The target is 9181_t:CDS:1, a protein from Glomeromycetes; the sequence shown may be one domain of it.

Target sequence: MAKDLDLKPIHPGEILKSEFLEPLNMKEEELAKKIQVKKSVIRDLVAEKRSMTVDLAYRLYFYFGVSAEYWLNFQKNYDLETYQELAEREIRSKIQPIERRAEI

Starting binder, a 73-residue minibinder: SPEMDEKIRELLKEYGLNMGFHLVKYTVIYILKNGIKDYEDAVKRVAEKYELDMVKDEEVLKKIVKIVEKVLQ

Predicted structure:
Amino acid sequence: MAKDLDLKPIHPGEILKSEFLEPLNMKEEELAKKIQVKKSVIRDLVAEKRSMTVDLAYRLYFYFGVSAEYWLNFQKNYDLETYQELAEREIRSKIQPIERRAEI
Amino acid sequence: SPEMDEKIRELLKEYGLNMGFHLVKYTVIYILKNGIKDYEDAVKRVAEKYELDMVKDEEVLKKIVKIVEKVLQ
Repeated sequence: MAKDLDLKPIHPGEILKSEFLEPLNMKEEELAKKIQVKKSVIRDLVAEKRSMTVDLAYRLYFYFGVSAEYWLNFQKNYDLETYQELAEREIRSKIQPIERRAEI
Repeated sequence: SPEMDEKIRELLKEYGLNMGFHLVKYTVIYILKNGIKDYEDAVKRVAEKYELDMVKDEEVLKKIVKIVEKVLQ
């Protein structure tokens, strides 16, 4: 029910930009230094060209205090929703569901 | 819109909330697209969609609902 709200999924890079970097007036390169990653990692994450990884989620957790799961949940939901149309169109027909009433 | 985004950020600061920009923004969008009348229910539904735990704090939920109301007035 909640997932039928007709709202776009939010990439964790947009979350980082709009909930953290912009309110703190923090540049991407400053954050990259603080969490010891290359600045391209933050740039590509904010540009939504790179996925949130467990390592990056923990670095952000240790720096900002919001859990690693917070970051990874946004990535998970983004991936599921952006892949859903493709999966329904191109994968569903190729997979035969297991037969629940099989004689086992 | 830029005007709505700025208003949301000002209200969040006024209510002492460090987070909630996307919760407010997408709740407002959801309400406007669907003609929703129960704003607290809308906040809870949007928070559930995005798996946002902040609304489990009842005082935070009340603040978010008030901010949504002010953005929409």

Every structure and every binding outcome below was computed, not measured, and any of them could be mistaken.

## Variant 1: Y30E and E51V

Each variant was built on the baseline, the best design so far, and replaced it only if predicted to be better. Here two binder residues changed. Y30, in helix 2, lay against the target's L5 and L7. E51, in a loop, hydrogen-bonded to N73 and N77 and formed a salt bridge with K76. Against the target, the Y30E, E51V variant was predicted to perform far worse than the baseline, which stayed as it was. Neither new side chain could be placed reliably, so no new contacts can be read. A likely reason is chemical mismatch: Y30E set a charge against leucines, while E51V removed the charge facing K76. The pair cannot be separated.

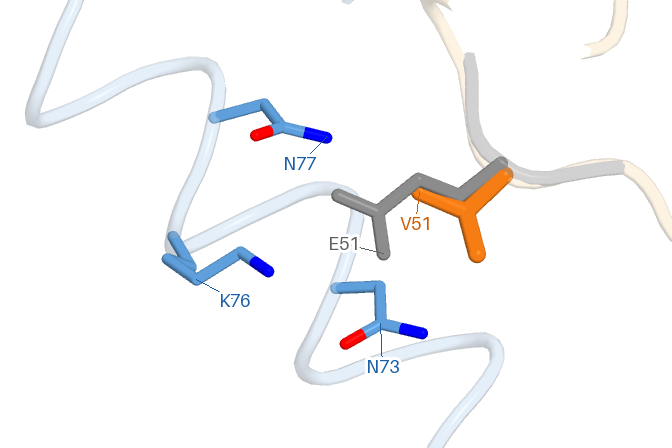
Close-up of E51V, laid onto the earlier design's pose, with the old side chain in gray, the new one in orange and the target's N73, K76 and N77 in blue. Dashes in these pictures mark polar contacts in a single prediction; the text goes by what most predictions agree on, which may be fewer bonds.

## Variant 2: R9K and I29M

R9, in helix 1, hydrogen-bonded to the backbone of the target's S18 and paired with the acid E22. I29, in helix 2, only grazed L7. Under R9K and I29M, the interface with the target was predicted to become weaker, and neither substitution was kept. The model gave no trustworthy position for either new residue. Lysine keeps the positive charge but has fewer hydrogen-bonding groups than arginine, which may have mattered at position 9; I29M could also have contributed.

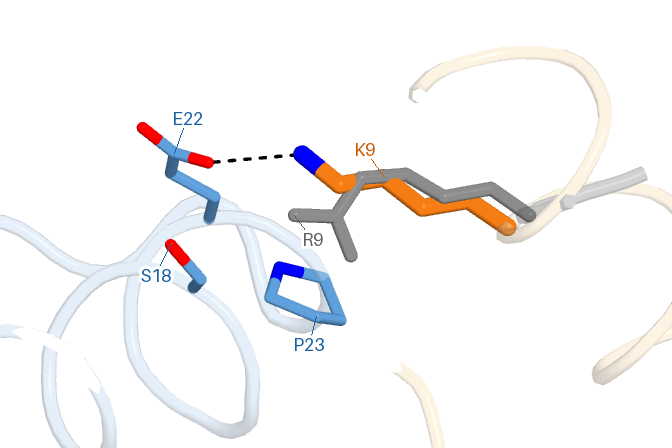
Close-up of R9K with the target's S18, E22 and P23.

## Variant 3: K49F

K49, in helix 3, rested on the target's A2, L5 and L7 and formed a salt bridge with E81. In the K49F variant, the interaction with the target was predicted to be weakened, so lysine stayed. F49 still touched A2, L7 and E81, and its backbone hydrogen-bonded to N77. What it could not do was pair its charge with E81, since phenylalanine has none; that is the probable cost.

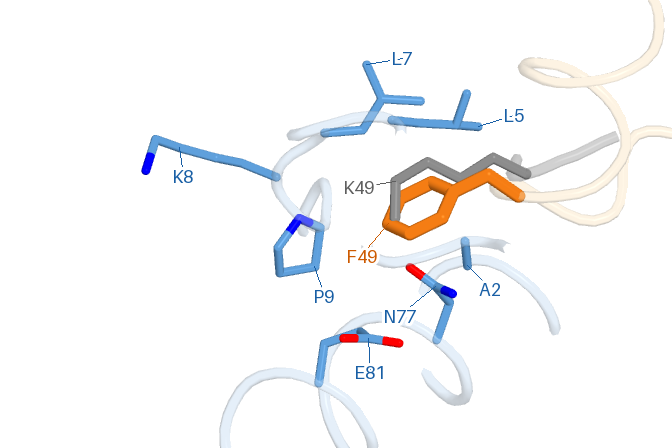
Close-up of K49F with the target's A2, L5, L7, K8, P9, N77 and E81.

## Variant 4: Y50F

Y50, also in helix 3, nestled against the target's L7, I10 and F74, while its side chain hydrogen-bonded to the backbone of K8. This substitution removed only the hydroxyl group. With Y50F introduced, the prediction was looser binding, and the baseline was unchanged. F50 kept I10 and F74 but lost L7 and the hydrogen bond to K8. The ring alone was apparently not enough: the hydroxyl seems to have been useful too.

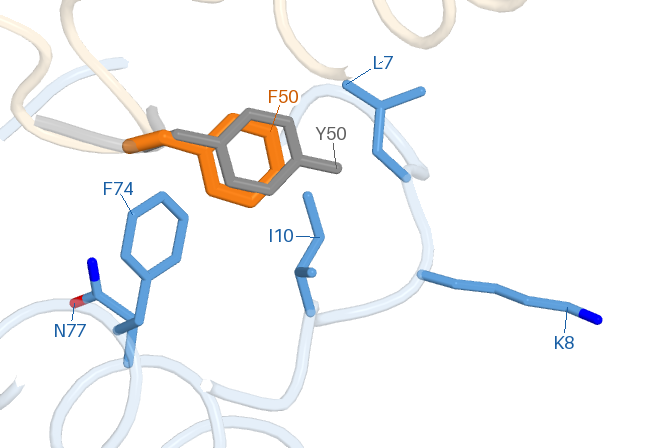
Close-up of Y50F with the target's L7, K8, I10, F74 and N77.

## Variant 5: F21R and K49M

F21 opens helix 2, where it touched the target's S18 and made a backbone hydrogen bond to E19. K49 had the contacts described in variant 3. Here F21R and K49M were examined together, and predicted binding to the target was greatly diminished. Neither was carried forward. The new side chains had no dependable placement. Methionine, like phenylalanine, cannot form the salt bridge with E81, which may explain part of the loss; the share due to F21R is unknown.

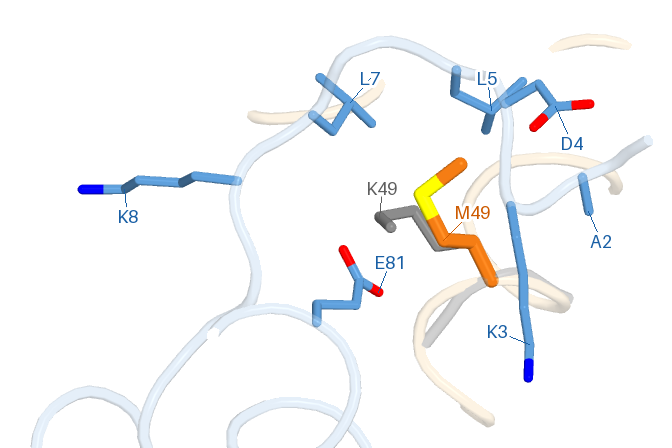
Close-up of K49M, laid onto the earlier design's pose, with the target's A2, K3, D4, L5, L7, K8 and E81.

## Variant 6: N34K and K49R

N34, in helix 2, had no steady contact with the target. K49 still held its salt bridge with E81 and its place against A2, L5 and L7. Against the target, the N34K, K49R variant was predicted to perform better than the baseline. Both substitutions were carried forward. R49 kept the salt bridge and added a hydrogen bond to the backbone of L7, while K34 came just within reach of D4, L5 and D6. Arginine's extra hydrogen-bonding capacity and a positive charge near two acids both suit this area, but the variant does not show which helped.

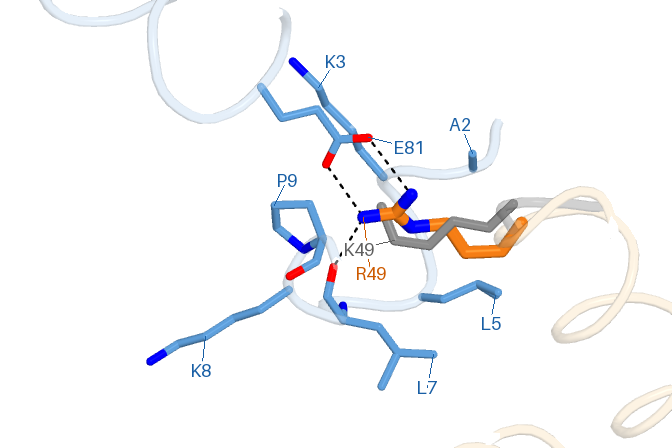
Close-up of K49R with the target's A2, K3, L5, L7, K8, P9 and E81.

## Variant 7: G20K and R49Y

G20, in the loop before helix 2, made a backbone hydrogen bond to the target's E19. R49 was the newly adopted arginine, bound to E81 and to the backbone of L7. Under G20K and R49Y, the interface with the target was predicted to become much weaker, and the baseline held. K20 merely brushed E19, without the backbone hydrogen bond. Y49 lay on A2, L5 and L7 but lost its partnership with E81. Missing charge at position 49 is a plausible cause, though G20K may share the blame.

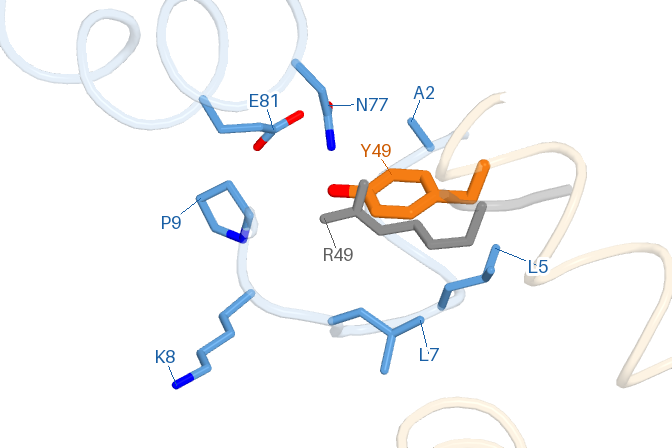
Close-up of R49Y with the target's A2, L5, L7, K8, P9, N77 and E81.

## Variant 8: Y30K and R45Q

In the baseline, Y30 and R45 (helix 3) both rested on the target's L5. In the Y30K, R45Q variant, the interaction with the target was predicted to be weakened, and both changes were dropped. K30 gained a salt bridge with D4, but Q45 had no steady contact, and the neighboring K33 lost its salt bridge with D6. One new charge pair may not have repaid the contact lost around L5 and D6.

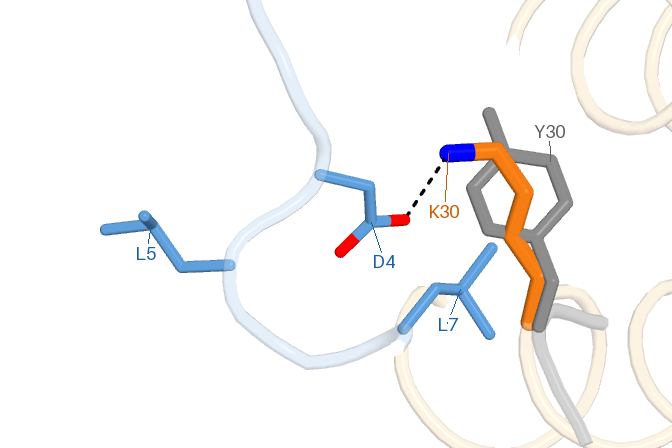
Close-up of Y30K with the target's D4, L5 and L7.

## Variant 9: L52I

L52, in the loop after helix 3, sat against the target's F74. The substitution kept the side chain nonpolar and the same size, changing only its shape. With L52I introduced, the prediction was looser binding, so leucine remained. I52 scarcely reached F74. Since the two residues are similarly greasy, shape is the likelier explanation.

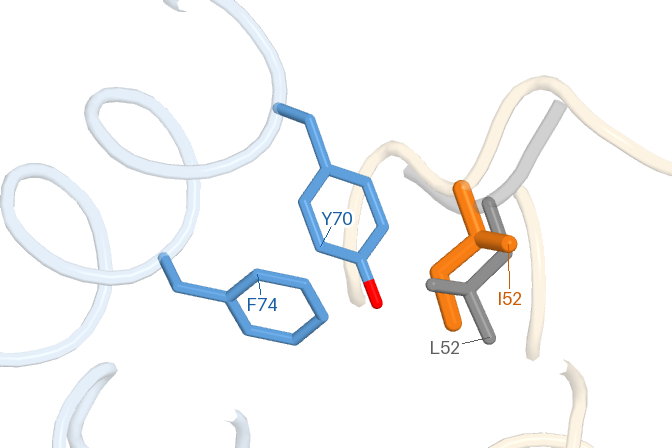
Close-up of L52I with the target's Y70 and F74.

## Variant 10: Y50T

Y50 still touched the target's L7, I10 and F74 and hydrogen-bonded to the backbone of K8. Threonine retains a hydroxyl but has no ring. Here Y50T was examined, and predicted binding to the target was greatly diminished by it; the baseline stayed. T50 could not be placed with confidence. Threonine is probably too small to fill the space of the aromatic ring. Beside variant 4, this suggests that ring and hydroxyl both count.

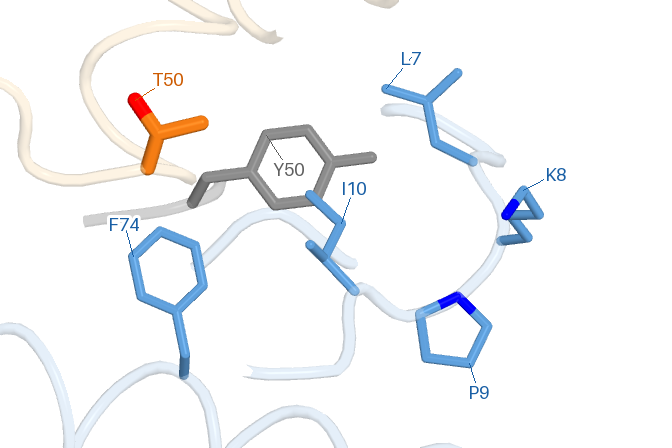
Close-up of Y50T with the target's L7, K8, P9, I10 and F74.

## Variant 11: L23Q and R49Y

L23, in helix 2, only skimmed the target's E19, while R49 made its salt bridge with E81 and hydrogen bond to the backbone of L7. Against the target, the L23Q, R49Y variant was predicted to perform far worse than the baseline, which was retained. Q23 had no steady contact. Y49 touched A2, L5 and L7 and even kept the hydrogen bond to L7, but not the salt bridge. Losing that charge pair again fits the result, without excluding an effect of L23Q.

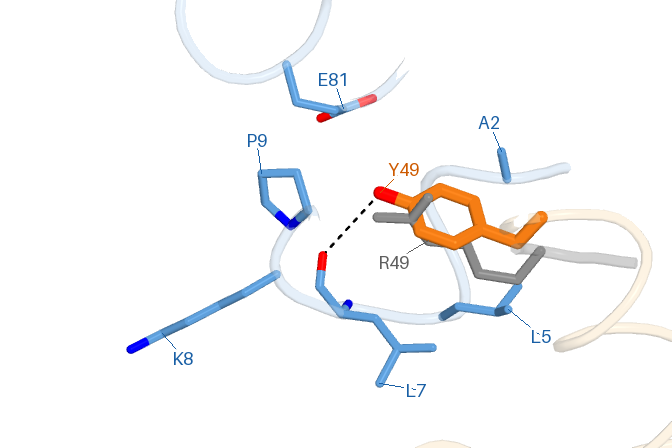
Close-up of R49Y with the target's A2, L5, L7, K8, P9 and E81.

## Variant 12: H22T

H22, in helix 2, was surrounded by the target's I10, E14, I15, S18 and E19. It hydrogen-bonded to E14 and E19, with a further backbone hydrogen bond to E19. Under H22T, the interface with the target was predicted to become much stronger, and T22 joined the baseline. Threonine touched only I15 but kept both kinds of hydrogen bond to E19, and nearby Y26 gained one to E14. The contacts alone do not explain so large a gain; perhaps a small polar residue fits this crowded spot at less cost than a bulky ring.

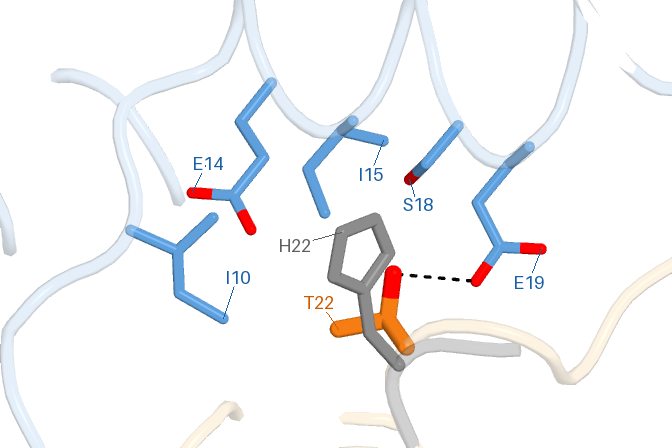
Close-up of H22T with the target's I10, E14, I15, S18 and E19.

## Variant 13: E6R and E51D

E6, in helix 1, had no steady contact with the target. E51 hydrogen-bonded to N77. In the E6R, E51D variant, the interaction with the target was predicted to be preserved, about level with the baseline, and neither substitution was adopted. R6 also touched nothing steadily, and D51 only skimmed N73 and N77. Aspartate keeps the acidic charge on a shorter side chain, which may be why little changed.

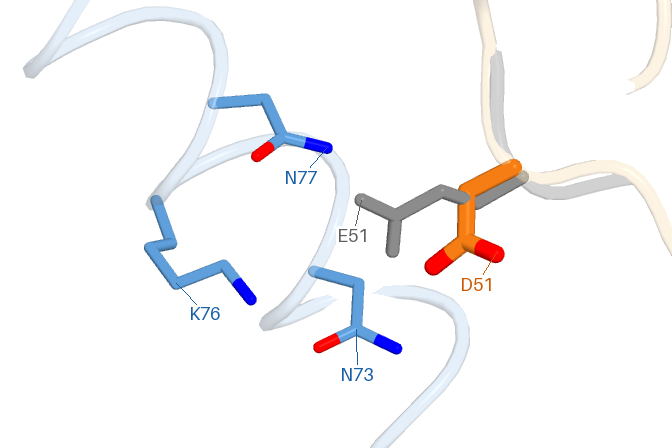
Close-up of E51D with the target's N73, K76 and N77.

## Variant 14: N18A and E51D

N18, in the loop before helix 2, brushed the target's E19, and E51 hydrogen-bonded to N77. With N18A and E51D introduced, the prediction was steady binding, roughly equal to the baseline, which was left alone. A18 brushed E19 much as N18 had, and D51 kept the hydrogen bond to N77. With the contacts so similar, a similar result is unsurprising.

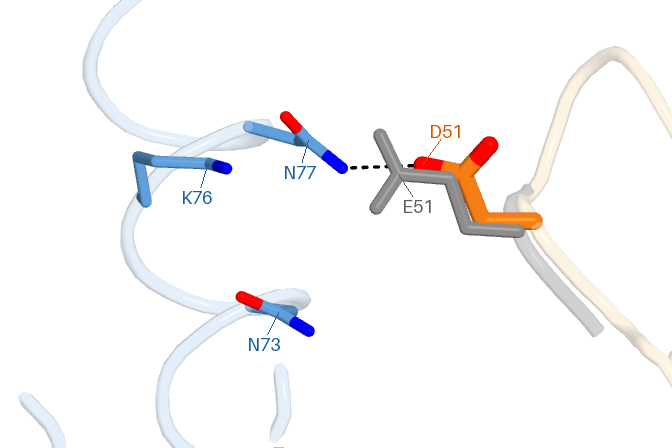
Close-up of E51D with the target's N73, K76 and N77.

## Variant 15: L32K and E51D

L32, in helix 2, had no steady contact with the target; E51 again hydrogen-bonded to N77. Here L32K and E51D were examined, and predicted binding to the target was essentially unaffected by them. The baseline did not change. K32 remained out of contact and D51 just touched N77. Position 32 seems too remote for its new charge to matter much.

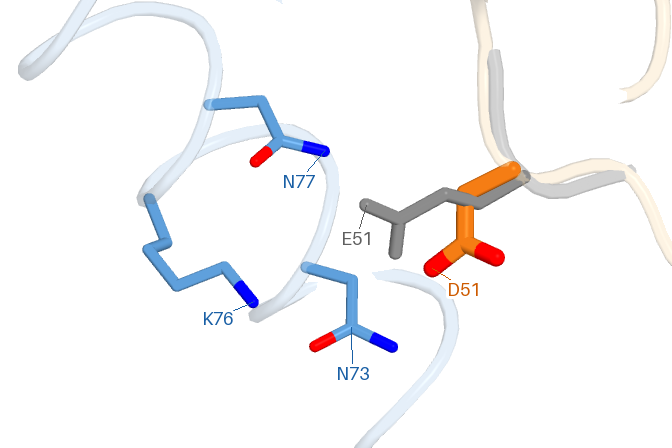
Close-up of E51D with the target's N73, K76 and N77.

## Variant 16: T22H and R49K

This variant returned two positions to their starting residues. T22 touched the target's I15 and hydrogen-bonded to E19; R49 bound E81 and the backbone of L7. Against the target, the T22H, R49K variant was predicted to perform far worse than the baseline, so threonine and arginine stayed. H22 recovered its wide contacts with I10, E14, I15, S18 and E19, and K49 kept the salt bridge but not the hydrogen bond to L7. More contact did not mean a better prediction. Histidine's bulk may again have been costly, though the two reversals were not tested apart.

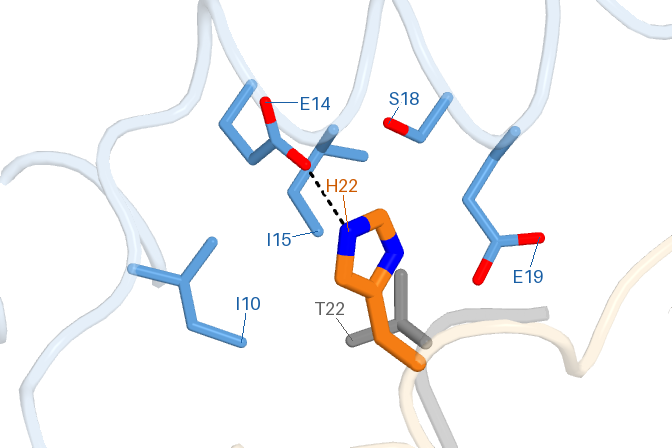
Close-up of T22H with the target's I10, E14, I15, S18 and E19.

## Variant 17: R9I and L52Y

R9 hydrogen-bonded to the backbone of the target's S18 and paired with E22, while L52 rested on F74. Under R9I and L52Y, the interface with the target was predicted to become much weaker, and both were rejected. I9 had no steady contact. Y52 stayed against F74 and gained a hydrogen bond to E19. Isoleucine cannot replace arginine's charge beside E22, which probably outweighed that gain, but L52Y was not tested alone.

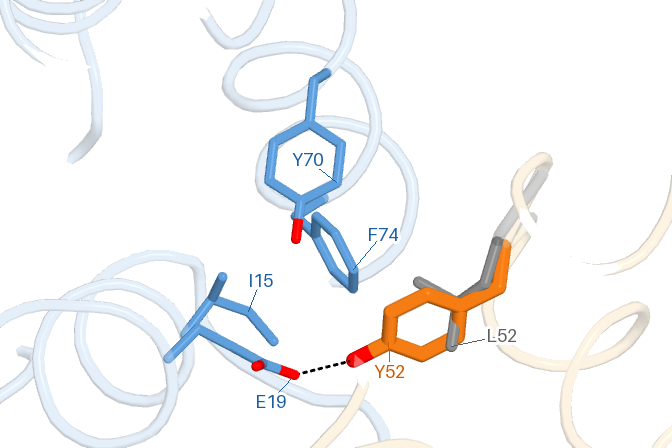
Close-up of L52Y with the target's I15, E19, Y70 and F74.

## Variant 18: Y26D and Y30V

Y26, in helix 2, lay across the target's L7, K8 and I10 and hydrogen-bonded to E14. Y30, further along the helix, covered L5 and L7. In the Y26D, Y30V variant, the interaction with the target was predicted to be greatly weakened, and both tyrosines stayed. V30 still touched L5 and L7, whereas D26 kept only L7. A small acid is a poor stand-in for an aromatic ring near E14, so Y26D is the likelier culprit, though this is not proven.

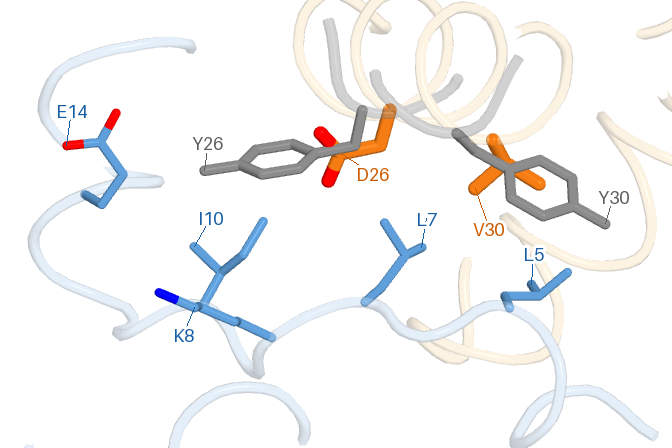
Close-up of Y26D and Y30V with the target's L5, L7, K8, I10 and E14.

## Variant 19: E6R

The binder's E6, in helix 1, had no steady contact with the target, and this time it changed alone. With E6R introduced, the prediction was steady binding, on a level with the baseline, which was kept. R6 made no steady contact either. Even a reversal of charge probably matters little this far from the target.

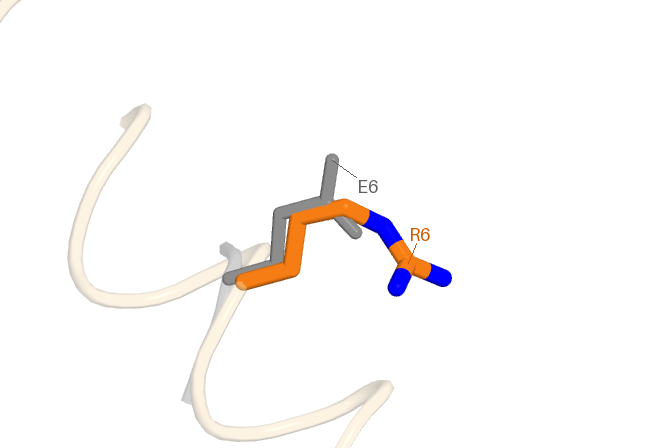
Close-up of E6R, with no target residue close enough to be drawn.

## The final design

The last baseline carries N34K, K49R and H22T. It was predicted to be far better than the starting design, with a confidently modelled interface.

Final binder: SPEMDEKIRELLKEYGLNMGFTLVKYTVIYILKKGIKDYEDAVKRVAERYELDMVKDEEVLKKIVKIVEKVLQ

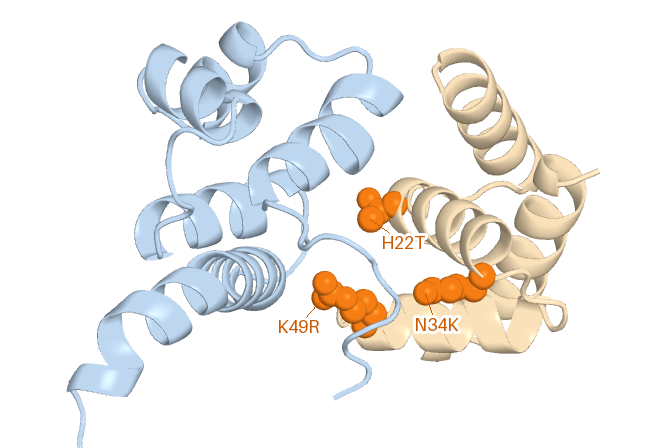
The whole final complex, with the target in pale blue, the binder in pale orange and the side chains that differ from the start as orange spheres.

## What this target wants from a binder

The predictions favor a binder that covers the target's greasy surface and answers its acids with positive charge. Position 50 has the clearest case: tyrosine, with both ring and hydroxyl, was favored over phenylalanine and threonine in single substitutions. Position 52 favors leucine over isoleucine against F74; tyrosine there was tried only alongside R9I.

At position 49, the side chain should be long and positively charged to meet E81. Phenylalanine alone was predicted to be worse, and tyrosine and methionine did poorly in pairs. Arginine is the present choice over lysine, but its own benefit was never isolated. Arginine at position 9, facing E22 and S18, is also favored, again from paired substitutions only.

Position 22 favors a small polar residue. Threonine alone brought a large predicted gain over histidine despite touching less of the target, a warning against judging a design by contact alone.

Tyrosines at 26 and 30 are best kept over L5, L7 and I10, as is F21 beside S18, though changes there always came in company. At position 51 an acid is sensible near K76 and N77: aspartate was tolerated, while valine appeared only in a poor pair. Position 6, away from the interface, has room to vary, and position 32 probably does too.

What to avoid, then, is uncharged residues opposite E81 or E22, acids among the leucines or near E14, and bulk at position 22.